The starting design is an 81-residue minibinder that lays its first strand alongside a strand of its target, a DUF4258 domain-containing protein from Paracoccaceae.

Target: MTRRPIITDHALVRYLERVVGIDVEAHRRAIEERTALAVEHGACAVVSEGWRYTITDCHVTTVMPRRRDLALPRMLPAEDEA

Starting design: GEEEEEEEEEILELVEAVLRLFEENPDVDEFIFRRSDGDTVFVLIRRDGNILLVVYRANPGGDDDDPPGPHVFIQIPRPAQ

A model of the two together, with the target as the first chain:
């Protein structure tokens, strides 16, 4: 039987914080700032600077690259209708 | 009539809320909302000074990572200045 280590997310975050020296709380606050109003308004995701933040029940649960390329319509000039 | 005025007022309130949402989040380009039924997704997109609403049904077996299926584009009108 071959056993491989399983690294929990908590252990990984502590390793980055303590061994690598990353200020993880500053990054946590940056995520909070990007997502707070989206959470308040009940969004299920928000996209900022090419990154998608997924929200479930007021929890930011993952961050991923924006992968959806929507075929947006051509930008139209303002309508002349009154 | 009166029903059209109520719908128009509701639309204006929605537009103002969307504009305020993006104004208060200058670093955010898209907000994604999912109806509680789980099938309909609303995406508000800021691009090139415009705000677009994209509405689509979530794909069965897919999730938010997949390209959207059939969808509708609605350009949010900007208020007159």
């Amino acid at each position: 039987m071959t056993r491989r280590p399983i690294i929990t997310d908590h252990a990984l975050v502590r390793y980055l914080e303590r061994v690598v020296g990353i200020d993880v709380e500053a990054h946590r606050r940056a995520i909070e700032e990007r997502t707070a109003l989206a959470v308040e308004h009940g969004a299920c995701a928000v996209v900022s600077e090419g990154w998608r933040y997924t929200i479930t029940d007021c929890h930011v649960t993952t961050v991923m690259p924006r992968r959806r390329d929507l075929a947006l319509p051509r930008m139209l000039p303002a309508e002349d209708e009154a | 009539g009166e029903e059209e005025e109520e719908e128009e007022e509701e639309i204006l309130e929605l537009v103002e809320a969307v504009l305020r949402l993006f104004e208060e989040n200058p670093d955010v380009d898209e907000f994604i909302f999912r109806r509680s039924d789980g099938d309909t997704v609303f995406v508000l997109i800021r691009r090139d000074g415009n705000i677009l609403l994209v509405v689509y049904r979530a794909n069965p077996g897919g999730d938010d990572d997949d390209p959207p299926g059939p969808h509708v584009f609605i350009q949010i009108p900007r208020p007159a200045q």

Binder D29, E30 and I32 form backbone hydrogen bonds with target C44, A45 and V47. The binder's first helix rests against target L37 and H41, while its later strands meet a target loop around L70 and L72. All structures and outcomes here come from prediction rather than measurement. Each step edits the baseline, the best design so far.

## Step 1: E24D+D27N+V54L+D65I

Binder E24 rests on target L37, D27 bonds to target S48 near the like-charged E49, V54 touches target L70, and D65 grazes target R67 and R68. For this variant, predicted affinity holds steady, and the baseline stays. Binder N27 keeps the bond without the charge, D24 only brushes target L37, and L54 moves to target L72. Small gains and losses may cancel.

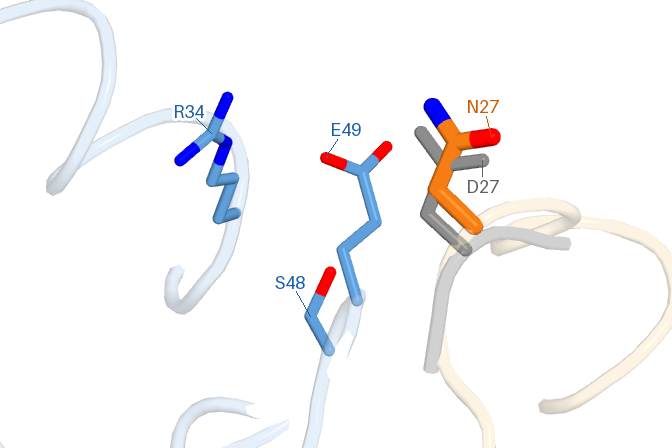
D27N beside target S48 and E49, with the old side chain gray, the new orange and target residues blue. Dashes in these pictures mark polar contacts in a single prediction; the description keeps to bonds found in a majority of the models.

## Step 2: L44A+N50R+L52I+V54P

Binder N50, L52 and V54 touch target M75, L72 and L70 respectively; L44 has no lasting contact. Upon these edits, the complex is predicted to form less readily, with no reliable placement. Proline lacks a backbone NH and could disrupt the binder's third strand, though any edit may contribute.

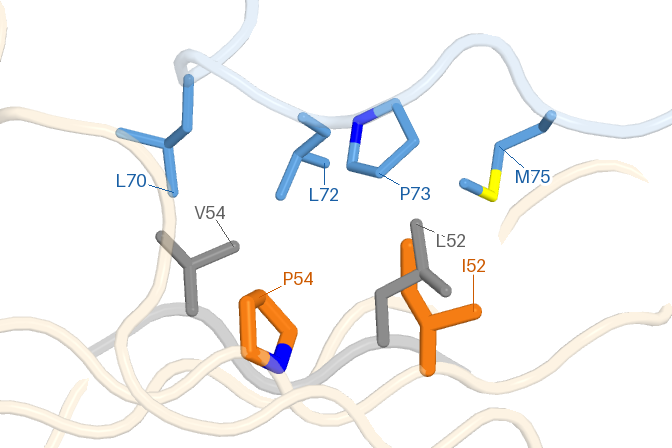
L52I and V54P near target L70, L72 and M75.

## Step 3: E24Q+I32L+F33L+F73H

Binder E24 touches target L37, I32 pairs with target C44 and A45, F33 covers target H41 to A43, and F73 meets target L72 and P73. Predicted binding deteriorates sharply versus the baseline, leaving the arrangement uncertain. Leucine favors strands less than isoleucine and lacks phenylalanine's flat face, so the pairing strand may suffer.

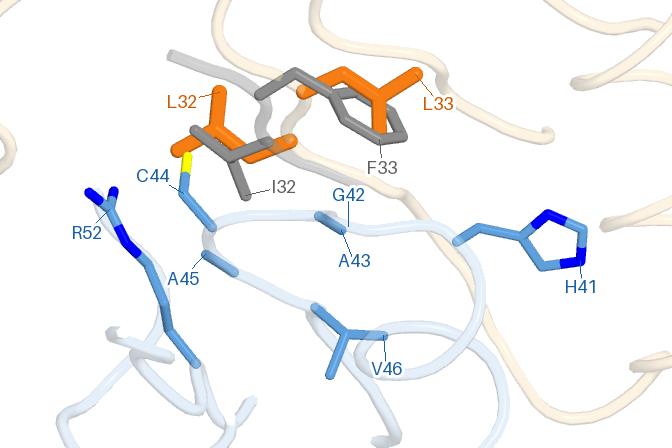
I32L and F33L along target H41 to V46.

## Step 4: V28I+D29R

Binder V28 lies against target V46, and D29 bonds to the backbone of target V47 and E49. Predicted affinity after these edits stands far below the baseline's. No dependable pose emerges. The charge reversal near target R66 seems a likelier cause than one added methyl group.

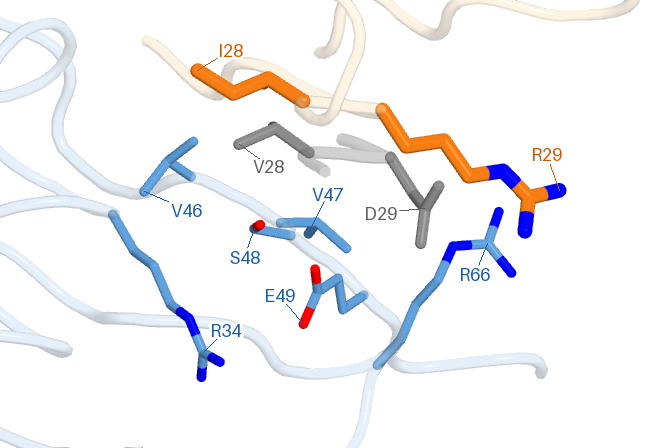
V28I and D29R near target V46, V47, E49 and R66.

## Step 5: L52I+I76E

Binder L52 touches target L72, while I76 has no regular partner. Under these edits, predicted affinity goes down. The binder shifts, neither new residue holds a contact, and binder R47 and F73 leave target L72 and P73 respectively. Looser packing against this loop may be responsible.

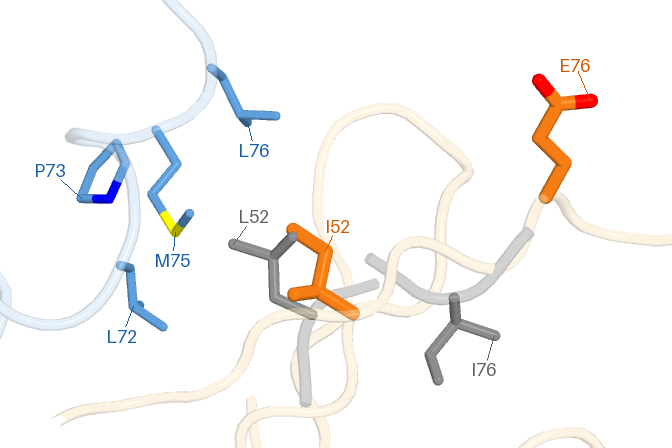
L52I and I76E near target L72, P73 and L76.

## Step 6: E24S+D29L+E30K+R34L

Binder E24 touches target L37, and R34 skims target C44. Binder D29 and E30 pair with target V47, and E30 also forms a salt bridge with target R66. For this variant, modelled affinity declines steeply, and the binder cannot be placed with confidence. Lysine would turn that salt bridge into repulsion, one plausible cause among several.

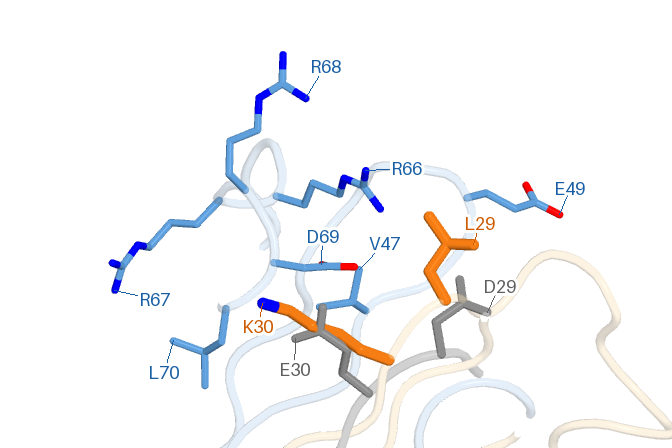
E30K and D29L near target V47, E49 and R66.

## Step 7: V28I+I76E

These edits recur in a new pairing: binder V28 sits on target V46, and I76 lacks a lasting contact. The complex is expected to form less readily. Binder I28 still reaches target V46, but the shift and loop losses of step 5 return. That implicates the shared I76E, perhaps through the binder's own fold, since E76 makes no consistent contact.

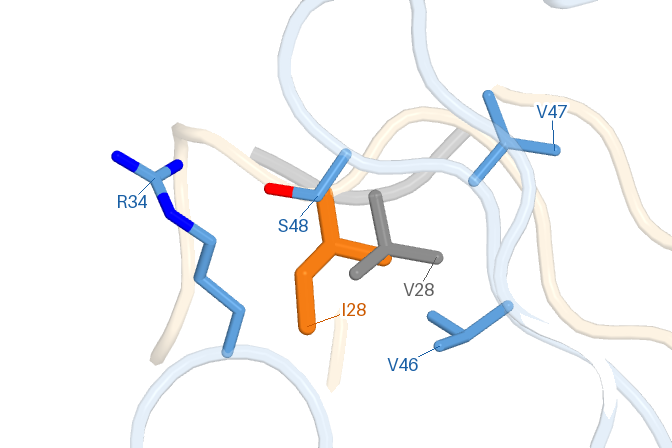
V28I beside target V46.

## Step 8: E30M+I32L+R47V+F73L

Binder E30 bridges to target R66, I32 pairs with target C44 and A45, R47 touches target L72 and M75, and F73 meets target L72 and P73. Computed binding weakens versus the baseline, and the pose is uncertain. Methionine cannot form the salt bridge and leucine may suit the strand less well, but their effects cannot be separated.

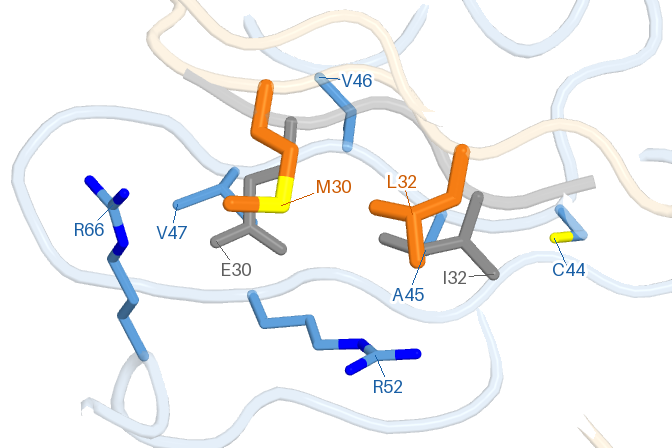
I32L and E30M near target C44, A45, V47 and R66.

## Step 9: R47E+I74T

Binder R47 touches target L72 and M75 but lies near the like-charged target R66; I74 has no stable contact. Predicted affinity stands level with the baseline's, so neither edit is kept. Neither new residue engages the target consistently, while binder Y56 gains target L70. Relieved repulsion may offset lost packing.

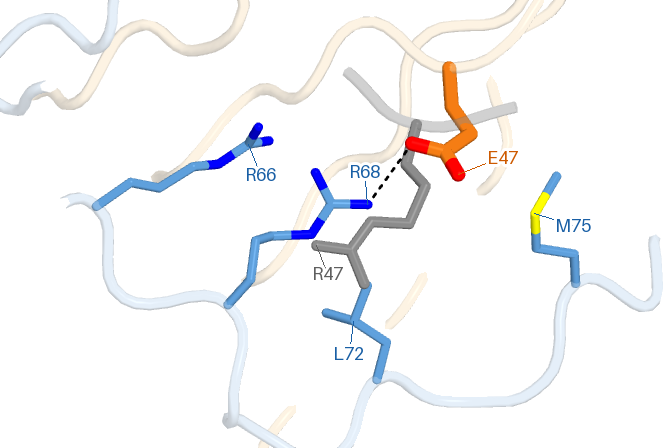
R47E near target R66, L72 and M75.

## Step 10: D27S+N50M

Binder D27 bonds through its backbone to target S48, and N50 touches target M75. Under these edits, predicted affinity holds steady, and the baseline remains. Binder S27 preserves the bond, as asparagine did, which fits an interaction made by the main chain. Binder M50 loses its contact, apparently at little cost.

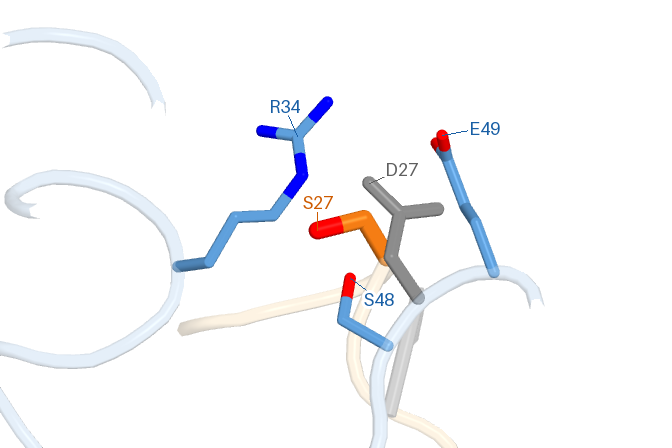
D27S beside target S48 and E49.

## Step 11: D29H+F33Y

Binder D29 bonds to target V47 and E49, and F33 covers target H41, G42 and A43. For this variant, predicted affinity declines greatly, with no trustworthy pose. Histidine removes an acid near target R66, and tyrosine adds a hydroxyl at a close-fitting surface; either could be costly.

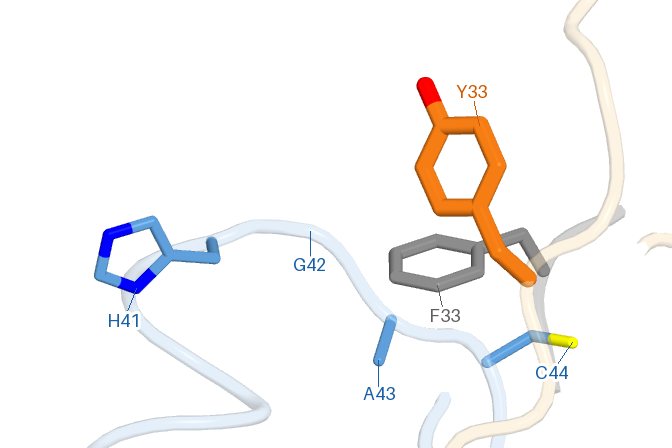
F33Y against target H41, G42 and A43.

## Step 12: N25R+R47E

Binder N25 rests on target L37, while R47 touches target L72 and M75 near R66. Upon these edits, the complex is predicted to form far more readily, and this becomes the baseline. Binder R25 reaches target E33, lying against it and bonding to its backbone. Binder E47 has no lasting contact, but D27 fits closer to target S48 and E49, and E30 to target R66. Step 9 included R47E without benefit, which points toward the arginine, although the edits may cooperate.

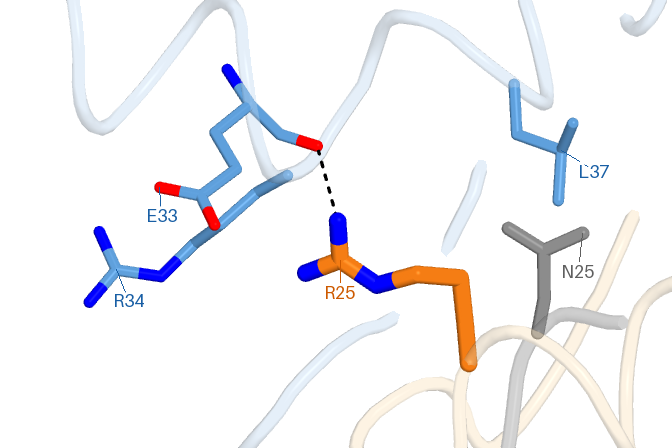
N25R near target E33, R34 and L37.

## Step 13: L21K+E30Q+F33Y+F73M

Binder L21 touches target L37 and H41, E30 bridges to target R66, F33 covers target H41 to A43, and F73 meets target L72 and P73. Modelled binding deteriorates severely versus the baseline, and no clear pose remains. Putting charge into the helix contact while removing the salt bridge could explain this; F33Y is again a suspect too.

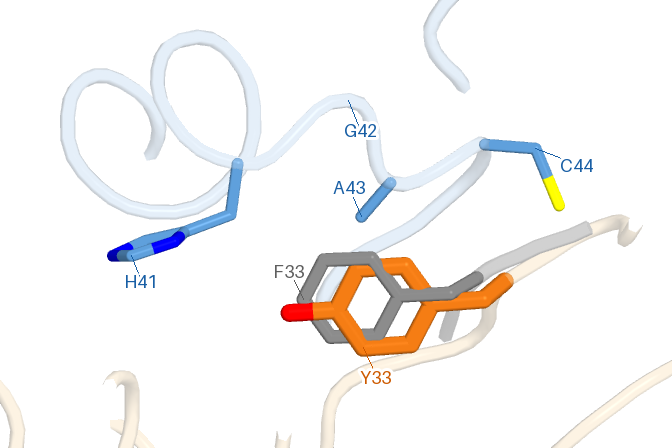
F33Y near target H41 to C44.

## Step 14: A17I+V28I+L52I+I74T

Of these binder residues, only V28 now has a consistent contact, with target V46. Predicted affinity after the edits stands above the baseline's, and all four carry forward. Binder I17 reaches target H41, I28 keeps target V46, T74 grazes target L76, and I52 holds no contact. The added nonpolar surface at binder 17 is a plausible, unproven source of the gain.

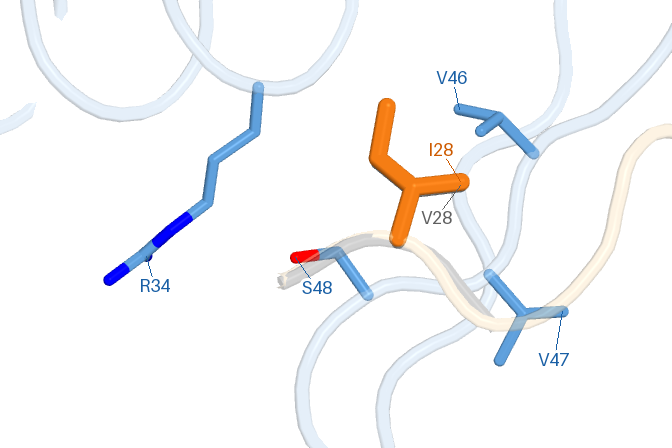
V28I near target R34 and V46.

## Step 15: D29E+F31Y

Binder D29 pairs with target V47, and F31 lies against target A38 and V46. Under these edits, expected affinity holds steady, so neither is retained. Binder Y31 keeps both partners, and the longer E29 bridges to target R66 and bonds to the backbone of target E49 and G50. Binder D27 lets go of target E49, possibly cancelling those gains.

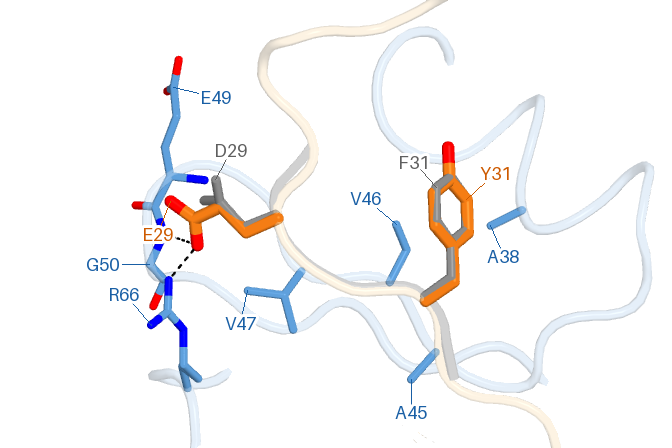
D29E and F31Y near target A38, V46, E49 and R66.

## Step 16: R25I+E30Q

Binder R25 bonds to target E33 and touches target L37; E30 bridges to target R66. For this variant, predicted affinity declines. Binder I25 keeps only target L37, and Q30 pairs with target V47 without the salt bridge. Both lost polar interactions may matter.

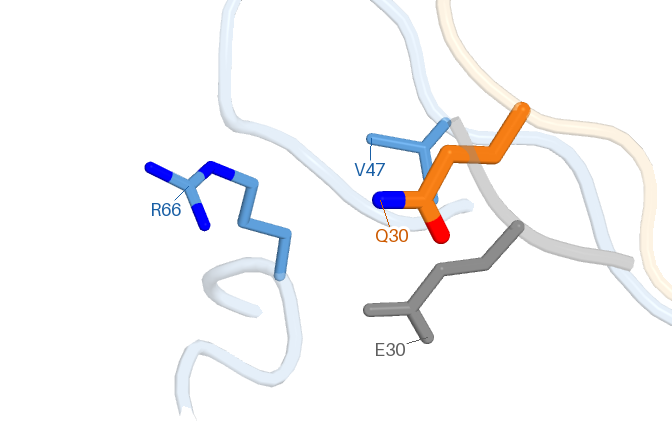
E30Q beside target V47 and R66.

## Step 17: R25Q+F33W

Binder R25 engages target E33 and L37, and F33 covers target G42 and A43. Upon these edits, the complex is predicted to form less readily. Yet binder Q25 preserves its contacts, and W33 adds a bond to the backbone of target H41. The contacts do not readily explain the decline; lost charge or added bulk might.

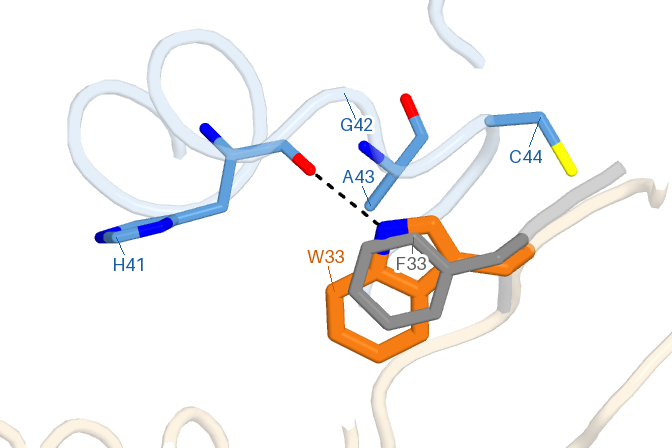
F33W against target H41, G42 and A43.

## Step 18: E24D+I28E

Binder E24 rests on target L37, and I28 on target V46. Predicted binding falls far below the baseline. Binder D24 hardly reaches its partner, while E28 stays against target V46. Since step 1 tolerated E24D, the likelier cause is a charge placed against a nonpolar side chain.

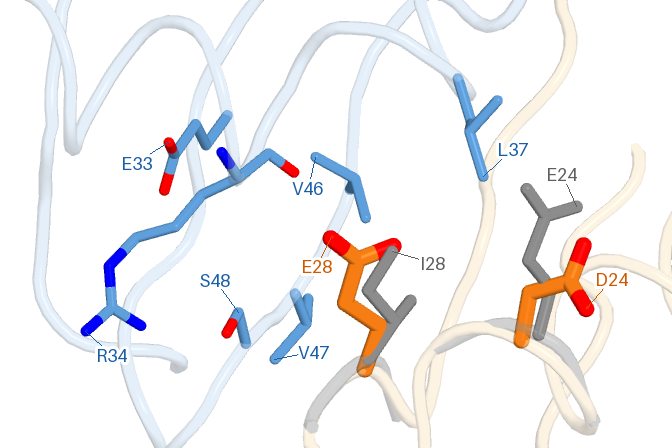
I28E and E24D near target L37 and V46.

## What the target favors

The best design comes from step 14 and carries A17I+N25R+V28I+R47E+L52I+I74T. Its interface is confidently modelled, and its predicted binding far exceeds the starting design's.

Final design: GEEEEEEEEEILELVEIVLRLFEERPDIDEFIFRRSDGDTVFVLIREDGNIILVVYRANPGGDDDDPPGPHVFTQIPRPAQ

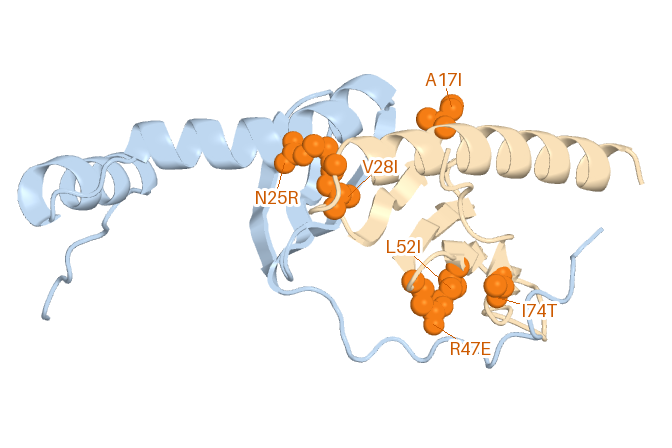
The final complex, with the target pale blue, the binder pale orange and changed side chains as orange spheres.

The predictions favor a binder strand paired with target C44 to V47, supported by a helix against target L37 and H41. Most edits came in groups, so single-position preferences remain inferences.

On the binder's helix side, they favor aliphatic residues at 17 and 21 and arginine at 25, reaching target E33. Binder 28 suits valine or isoleucine against target V46. Along the strand, they favor acids at binder 29 and 30 near target R66, phenylalanine or tyrosine at 31, isoleucine at 32 and phenylalanine at 33. Binder 27 accepts several small polar residues, and contacts with target L72 and M75 appear dispensable.

The predictions argue against charge at binder 21, 28 or 76, proline in the third strand, replacing I32 or F33, and neutral or positive side chains at binder 29 and 30.